Mutating a nanobody against a nuclear transport factor 2 family protein

Our target is a nuclear transport factor 2 family protein from Chromatiales, possibly a single domain of it: MADLEGKIADFLHDRQELLQCAGGQGHWQADSMEFDILETGERTVIIVIRFIEVMMDPDGQVDRCARMRLELDEFGEIVAARVC

Our starting binder is this nanobody, numbered sequentially along its chain: QVQLQESGGGLVQPGSSLRLSCAASGFTFDNYFMHWVRQAPGKGPEWVSIISSRGRVKNYATSVKGRFSISRDNPSKTLYLQMNSLRPEDSAVYYCARYKIDPESDINSVSTEYYRGQGTQVTVSS

Folding the sequences together gives this model.
Amino acid sequence: MADLEGKIADFLHDRQELLQCAGGQGHWQADSMEFDILETGERTVIIVIRFIEVMMDPDGQVDRCARMRLELDEFGEIVAARVC
Amino acid sequence: QVQLQESGGGLVQPGSSLRLSCAASGFTFDNYFMHWVRQAPGKGPEWVSIISSRGRVKNYATSVKGRFSISRDNPSKTLYLQMNSLRPEDSAVYYCARYKIDPESDINSVSTEYYRGQGTQVTVSS
């Protein structure tokens, strides 16, 4: 039961550069990231991620979101990701 | 259709505590980060705090850190702000806010626009 959510969480933790693909210009608070699984296919998972972008000005703290498509291999390991 | 309604404000002495509530409807509350902002007379809006969708991440403006605590109860669609050690400079109208972003249509977005309620007045005065 471990699991898809745990694998996704670990993957996203290890790949924080993917937040740049979500388009932020400031400093991302990586430990603010949350995700939800939107769809699960045989070898694909669609998720939405949300995180806090901290600008150099505290008045600029905002939340951002992005959809991502994750590709799995036959063993359930994530082998590709793209921001939709 | 997004509706936010703040409550719990009042007139209190310095050092007192208040707990603000915000009732949310018209959107899937559980899927959104929520914010508190406040506005004192003659000043622009000031961001106060943010809480993530599941409540695991919380940030505060420097002026309130250590004294205020944000929380949420997703089953009841309610956002809270516990305010302790209140000071006269905390006097303001407090608003709960949800930024106008949509994960299904707005993949790569930031917005400075937000939904808010009508606010609840907090006045700290001796």
């Amino acid at each position: 039961m471990a699991d898809l959510e745990g694998k996704i969480a670990d993957f996203l933790h290890d790949r924080q550069e993917l937040l740049q693909c979500a388009g932020g210009q400031g400093h991302w608070q990586a430990d603010s990231m949350e995700f939800d699984i939107l769809e699960t296919g045989e070898r694909t998972v669609i998720i939405v991620i949300r995180f806090i972008e901290v600008m150099m000005d505290p008045d600029g703290q905002v939340d951002r979101c992005a959809r991502m498509r994750l590709e799995l291999d036959e063993f359930g390991e994530i082998v590709a990701a793209r921001v939709c | 259709q997004v509706q936010l309604q703040e409550s719990g404000g009042g007139l209190v002495q310095p050092g007192s505590s208040l707990r603000l509530s915000c009732a949310a409807s018209g959107f899937t509350f559980d899927n959104y980060f929520m914010h508190w902002v406040r506005q004192a007379p003659g000043k622009g809006p000031e961001w106060v705090s943010i809480i993530s969708s599941r409540g695991r991440v919380k940030n505060y403006a420097t002026s309130v850190k250590g004294r205020f605590s944000i929380s949420r109860d997703n089953p009841s669609k309610t956002l809270y702000l516990q305010m302790n050690s209140l000071r006269p400079e905390d006097s303001a109208v407090y608003y709960c806010a949800r930024y106008k972003i949509d994960p299904e249509s707005d993949i790569n977005s930031v917005s400075t626009e937000y939904y808010r309620g009508q606010g609840t007045q907090v006045t700290v005065s001796s």

Every structure and every effect on binding here comes from a computer prediction, and none is measured.

Step 1. We alter the binder by F33M/I107Y, and its predicted grip on the target loosens. In the starting design, our first reference, F33 of CDR1 lies against target R50, F51, I52 and D63, while I107 of CDR3 only grazes the target. A flexible methionine may be a poor substitute for that flat ring, but the variant cannot be placed reliably, and we cannot separate the two mutations. We keep neither.

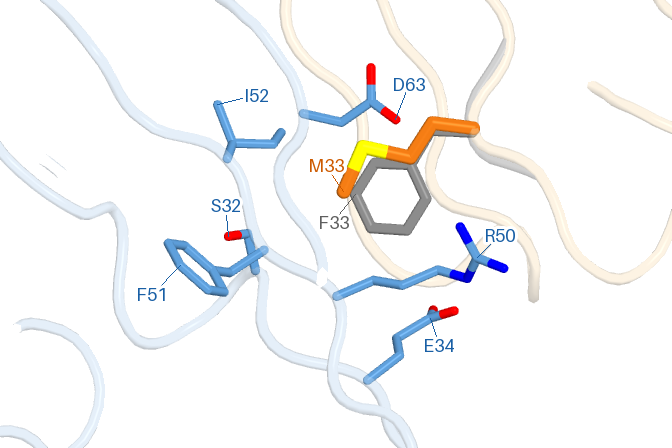
F33M, laid onto the earlier pose near target R50, F51, I52 and D63, with the old side chain gray, the new one orange and the target's residues blue. Each close-up shows one of several predicted models, with close polar atoms joined by dashes; the description keeps to bonds found in a majority of the models.

Step 2. The likely effect of Y99N is that binding gets stronger. The tyrosine in CDR3 only brushes target Q61, V62 and D63, whereas asparagine makes a hydrogen bond to the backbone of D63. Elsewhere, binder W47 and I50 gain packing against target G60 and Q61 respectively, and binder E104 gains a backbone hydrogen bond to target R67. A short amide plausibly both supplies a donor and lets the surfaces settle together. This variant becomes the reference.

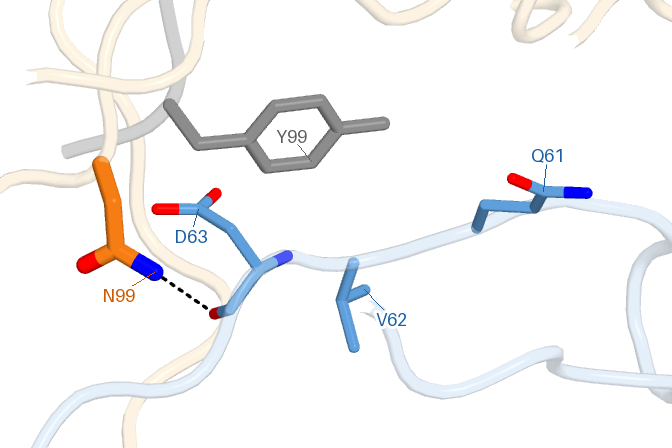
Y99N beside target Q61, V62 and D63.

Step 3. On this prediction, N108S would make binding hardly any different. N108 in CDR3 rests against target V83, and the shorter serine finds no lasting partner. That contact seems to be worth little, and the reference stays.

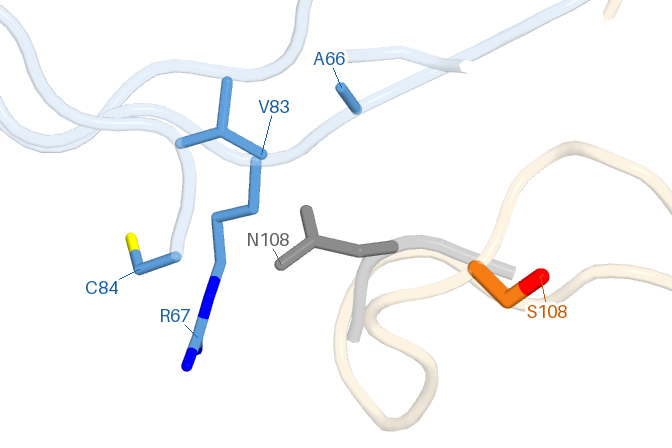
N108S with target A66, R67, V83 and C84.

Step 4. We change the binder by S111D, and its modelled grip stays much as it was. The serine in CDR3 only skims target R64, and aspartate makes no stable contact, so the opposite charges do not yield a salt bridge. Binder N108 also leaves target V83, again at no evident cost. We do not carry the mutation forward.

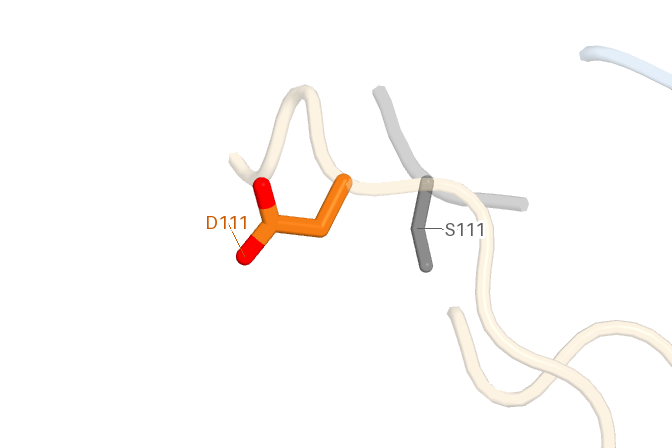
S111D, with no target residue close enough to be drawn.

Step 5. The likely effect of I107V is that binding gets neither stronger nor weaker. In the reference, I107 of CDR3 leans on target C84, and valine, one carbon smaller, loses that contact. This stretch of the loop appears to bear little load. We stay with isoleucine.

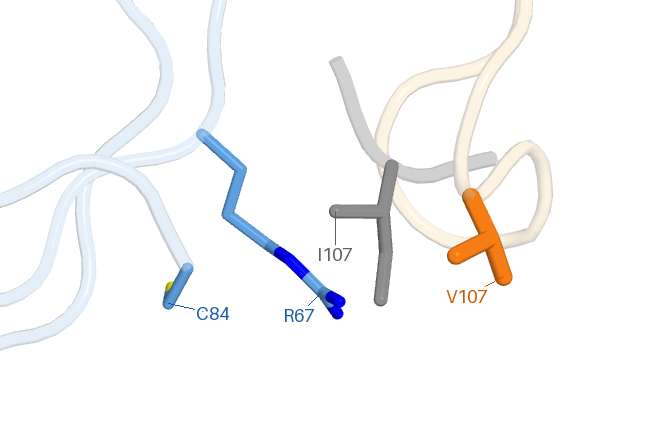
I107V near target R67 and C84.

Step 6. On this prediction, N99D/S105W would make binding far weaker. Both positions are in CDR3, where N99 bonds to the backbone of target D63 and S105 hardly reaches target R67. With no trustworthy pose for the variant, we can only reason from chemistry. Aspartate lacks the amide's hydrogen bond donor and brings a negative charge close to the acidic D63, while tryptophan may be too bulky for its surroundings. Either or both could be responsible, and we drop the pair.

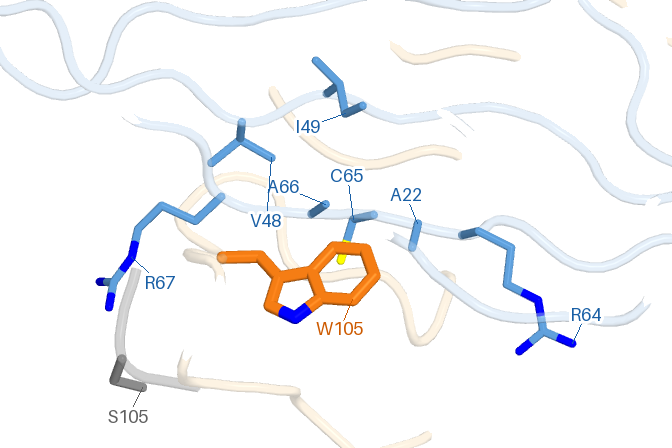
S105W, laid onto the earlier pose near target V48, R64, C65 and R67.

Step 7. The binder receives Y32Q/N59V, and its computed hold loosens. Y32 in CDR1 lies against target R50, which glutamine scarcely touches. N59 in CDR2 makes hydrogen bonds to target Q29 and Q61, and valine, having no polar group on its side chain, keeps only the packing against Q61. Binder F33 and N108 also lose contact with target E34 and V83 respectively. Each mutation gives something up, so we cannot assign the loss to one. The reference stands.

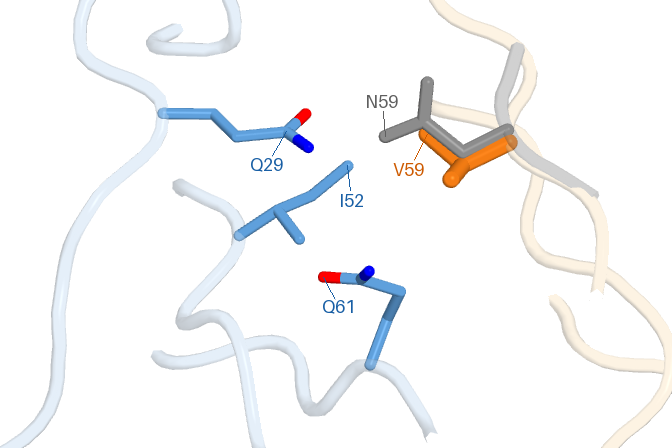
N59V among target Q29, I52 and Q61.

Step 8. The expected effect of V57I is that binding gets weaker. V57 in CDR2 sits against target S32, and isoleucine reaches target D31 as well. Farther away, binder N108 gains a hydrogen bond to the backbone of target C84, but binder Y32 comes off target R50. Perhaps the extra carbon nudges the binder out of its best seating, although the contacts do not settle the matter. We keep valine.

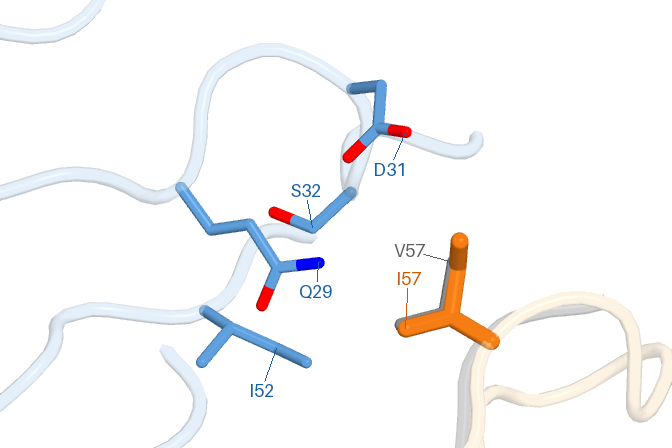
V57I with target Q29, D31, S32 and I52.

Step 9. On this prediction, S105R would leave binding about the same. The serine in CDR3 makes only glancing contact with target R67, and arginine holds on to nothing. A long, charged side chain is tolerated here, possibly because it can turn toward solvent. The reference is unchanged.

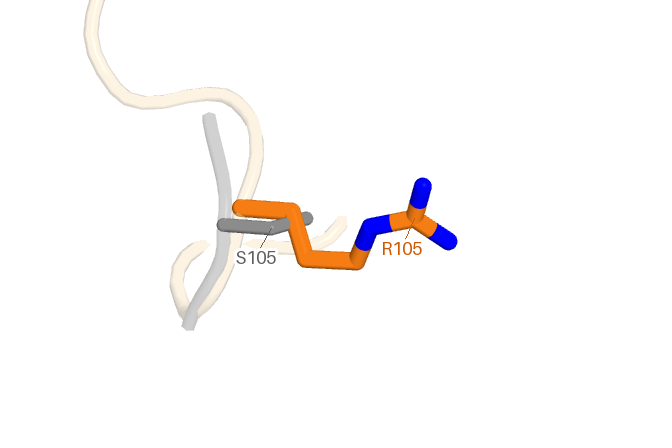
S105R, with no target residue within drawing range.

Step 10. We alter the binder by N31Y, and its predicted grip is essentially unchanged. In CDR1, both side chains rest against target D36, and both residues bond to target R50 through their own backbone, which need not depend on the side chain. The links from binder E104 to target R67 and from binder N108 to target V83 disappear without an evident penalty. We leave this mutation behind.

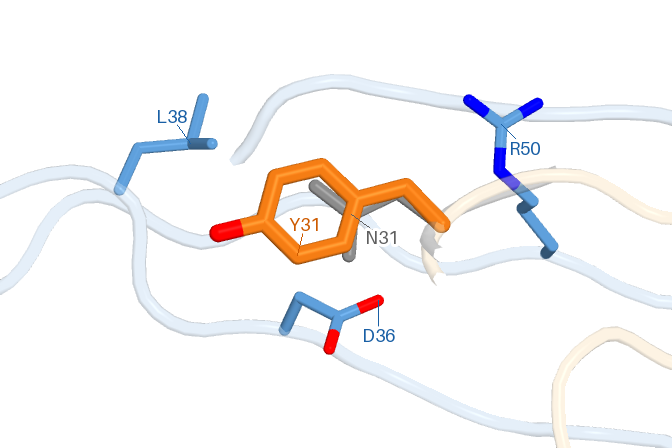
N31Y beside target D36, L38 and R50.

Step 11. The likely effect of I107S is that binding neither gains nor loses. Isoleucine's packing against target C84 gives way to a faint touch on target R67 and C84. Since valine and now a small polar residue are both tolerated, this CDR3 position seems not to need a large hydrophobic group. We keep the reference.

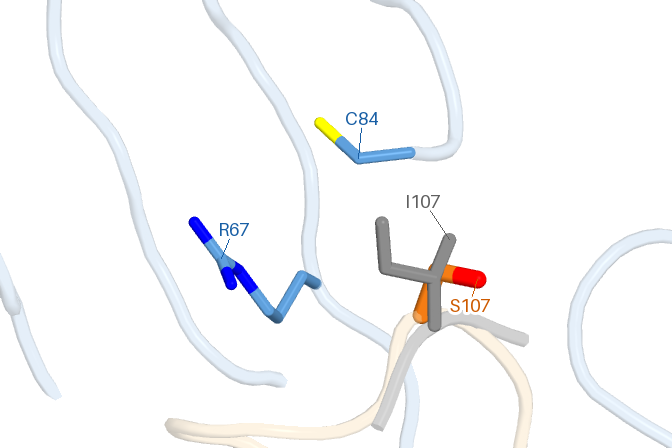
I107S near target R67 and C84.

Step 12. On this prediction, N31R would make binding stronger. Arginine keeps the packing against target D36 and the backbone hydrogen bond to target R50, while binder E104 and N108 lose their contacts with target R67 and V83. That is just what we saw with tyrosine, so the contacts do not explain the gain. A positive charge near the acidic D36 is a reasonable guess, since asparagine and tyrosine are both neutral, but no salt bridge appears. We carry N31R into the new reference.

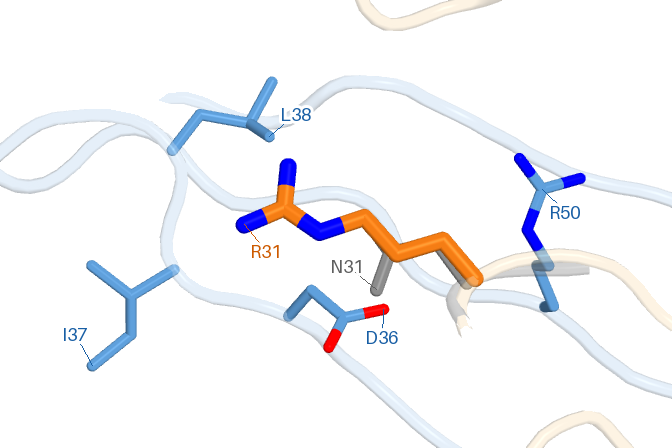
N31R with target D36, I37, L38 and R50.

Step 13. The binder receives V110A, and its modelled hold remains about what it was. In the current reference, V110 of CDR3 has no stable partner, and alanine merely grazes target R64. Binder I107 picks up contact with target C84, which again seems to matter little. We do not keep the mutation.

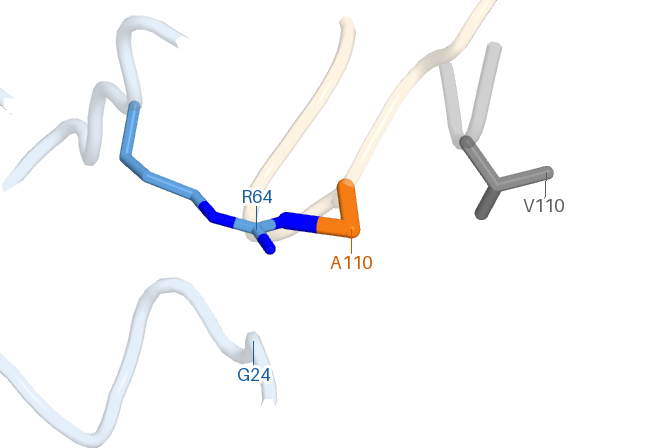
V110A near target G24 and R64, with the old binder laid onto the new pose.

Step 14. The expected effect of S52T/S53A is that binding gets stronger. Both CDR2 serines make hydrogen bonds to target E34, S52 through its side chain and S53 through its backbone. Threonine retains the hydroxyl and its bond, and adds packing against target E34 and I52, while alanine preserves the backbone bond. Threonine's extra methyl group is a plausible source of the gain, but neither mutation is tested alone. Both enter the reference.

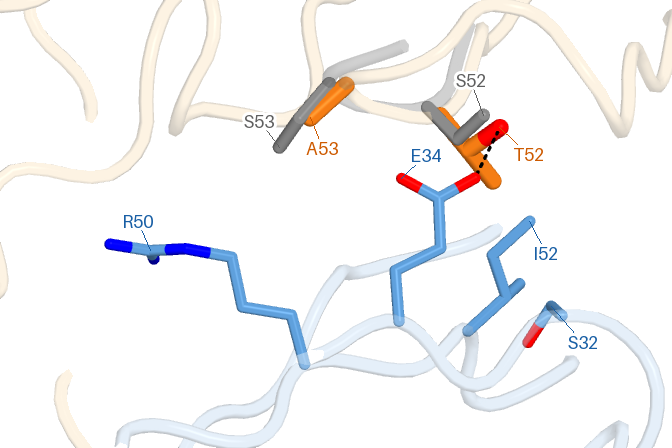
S52T/S53A among target S32, E34, R50 and I52.

Step 15. On this prediction, I50H/V57L would make binding much weaker. In the reference, these CDR2 residues lie against target I52 and S32 respectively, and the variant has no dependable pose to compare. Histidine puts a polar ring where two aliphatic side chains met, and leucine may crowd a position where isoleucine already fared worse than valine. Both explanations are inferences, and we discard the pair.

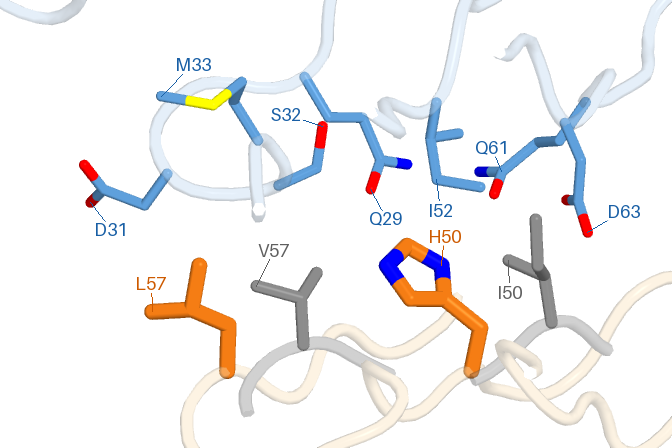
I50H/V57L with target D31, S32, I52, Q61 and D63.

Step 16. We alter the binder by N59L/Y114H, and its predicted grip loosens greatly. Leucine in CDR2 touches target Q29 and I52 but cannot make asparagine's hydrogen bonds to target Q29 and Q61. In CDR3, Y114 bonds to target D63, which the shorter histidine hardly reaches. Binder H35 and W47 lose packing against target V62 and G60, and binder T52 shifts its packing from target E34 to S32. Both variants with a hydrophobic residue at binder position 59 have fared worse, which suggests the amide matters, though each carries a second mutation. The reference stays.

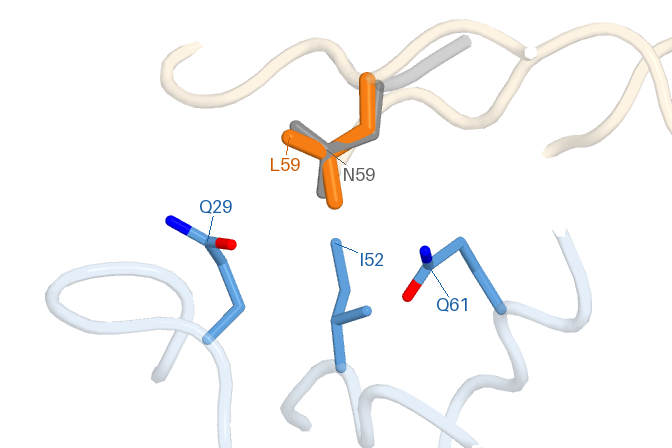
N59L among target Q29, I52 and Q61.

Step 17. The likely effect of H35N is that binding gets neither stronger nor weaker. H35 in CDR1 touches target V62 and makes a hydrogen bond to target D63, and asparagine keeps only the bond. Binder I50 gains packing against target D63, while binder T52 and P103 lose theirs against target E34 and R50. The hydrogen bond may be what counts here, more than the ring. We stay with histidine.

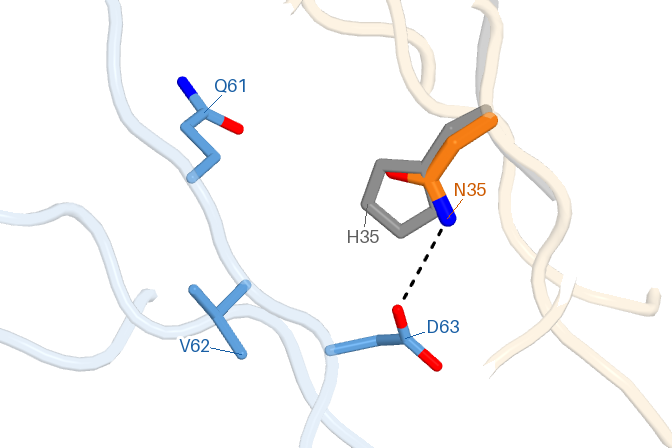
H35N beside target Q61, V62 and D63.

Step 18. On this prediction, D106Q would make no real difference to binding. The aspartate in CDR3 has no lasting contact, whereas glutamine lies against target R67. Meanwhile binder T52 loses its packing against target E34. These changes may cancel, or both may be minor, and we do not adopt the mutation.

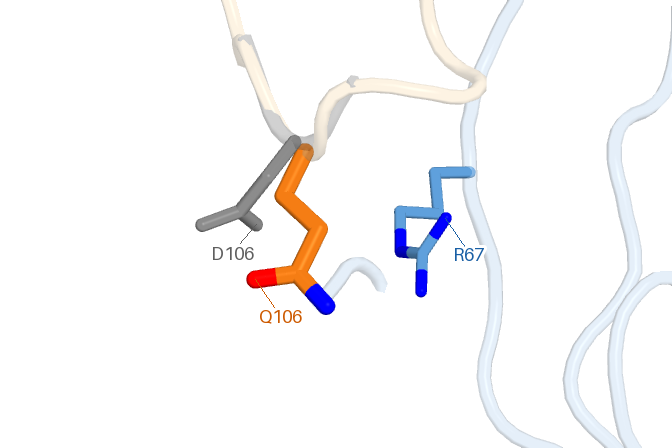
D106Q next to target R67.

The best design of the series is the reference from step 14, which carries N31R/S52T/S53A/Y99N. It is predicted to bind far better than the starting design, with moderate confidence in the modelled interface. Here is its sequence: QVQLQESGGGLVQPGSSLRLSCAASGFTFDRYFMHWVRQAPGKGPEWVSIITARGRVKNYATSVKGRFSISRDNPSKTLYLQMNSLRPEDSAVYYCARNKIDPESDINSVSTEYYRGQGTQVTVSS

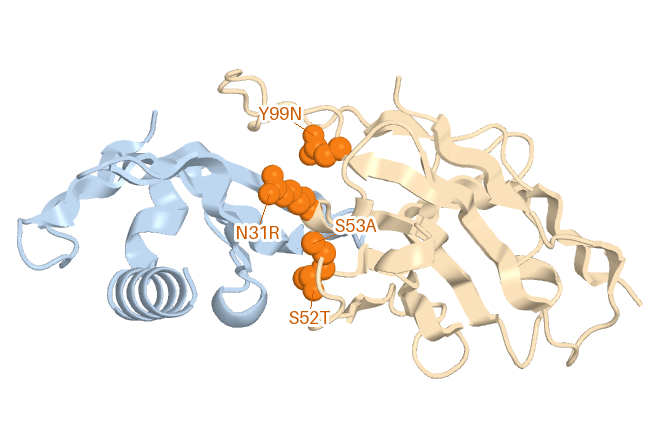
The whole final complex, with the target pale blue, the binder pale orange and the side chains of N31R/S52T/S53A/Y99N as orange spheres.

So what does this target want from a binder? Around its acidic strand residues E34 and D36, the predictions favor positive charge and hydrogen bond donors. Binder R54 forms salt bridges with both and R56 with E34, although neither is mutated here, and arginine at binder position 31 does better than the two neutral residues tried. The compact pair T52 and A53 in CDR2 combines hydrogen bonds to target E34 with close packing.

Along the target strand from Q61 to D63, the predictions favor neutral polar side chains that can reach their partners. On the binder, that means asparagine at 99 for the backbone of target D63, histidine or asparagine at 35, and probably Y114 and N59, the latter linking target Q29 and Q61. Around target I52 and S32, they favor keeping the hydrophobic packing of binder F33, I50 and V57, though only valine is tested on its own.

The predictions argue against extra bulk at binder position 57. With less certainty, because the mutations come in pairs, they also argue against an acid at 99, tryptophan at 105, a hydrophobic residue at 59, histidine at 50 or 114, and losing the rings at 32 and 33. The single mutations tried between binder positions 105 and 111 all leave predicted binding about the same, so that part of CDR3 appears to offer some freedom but little to gain.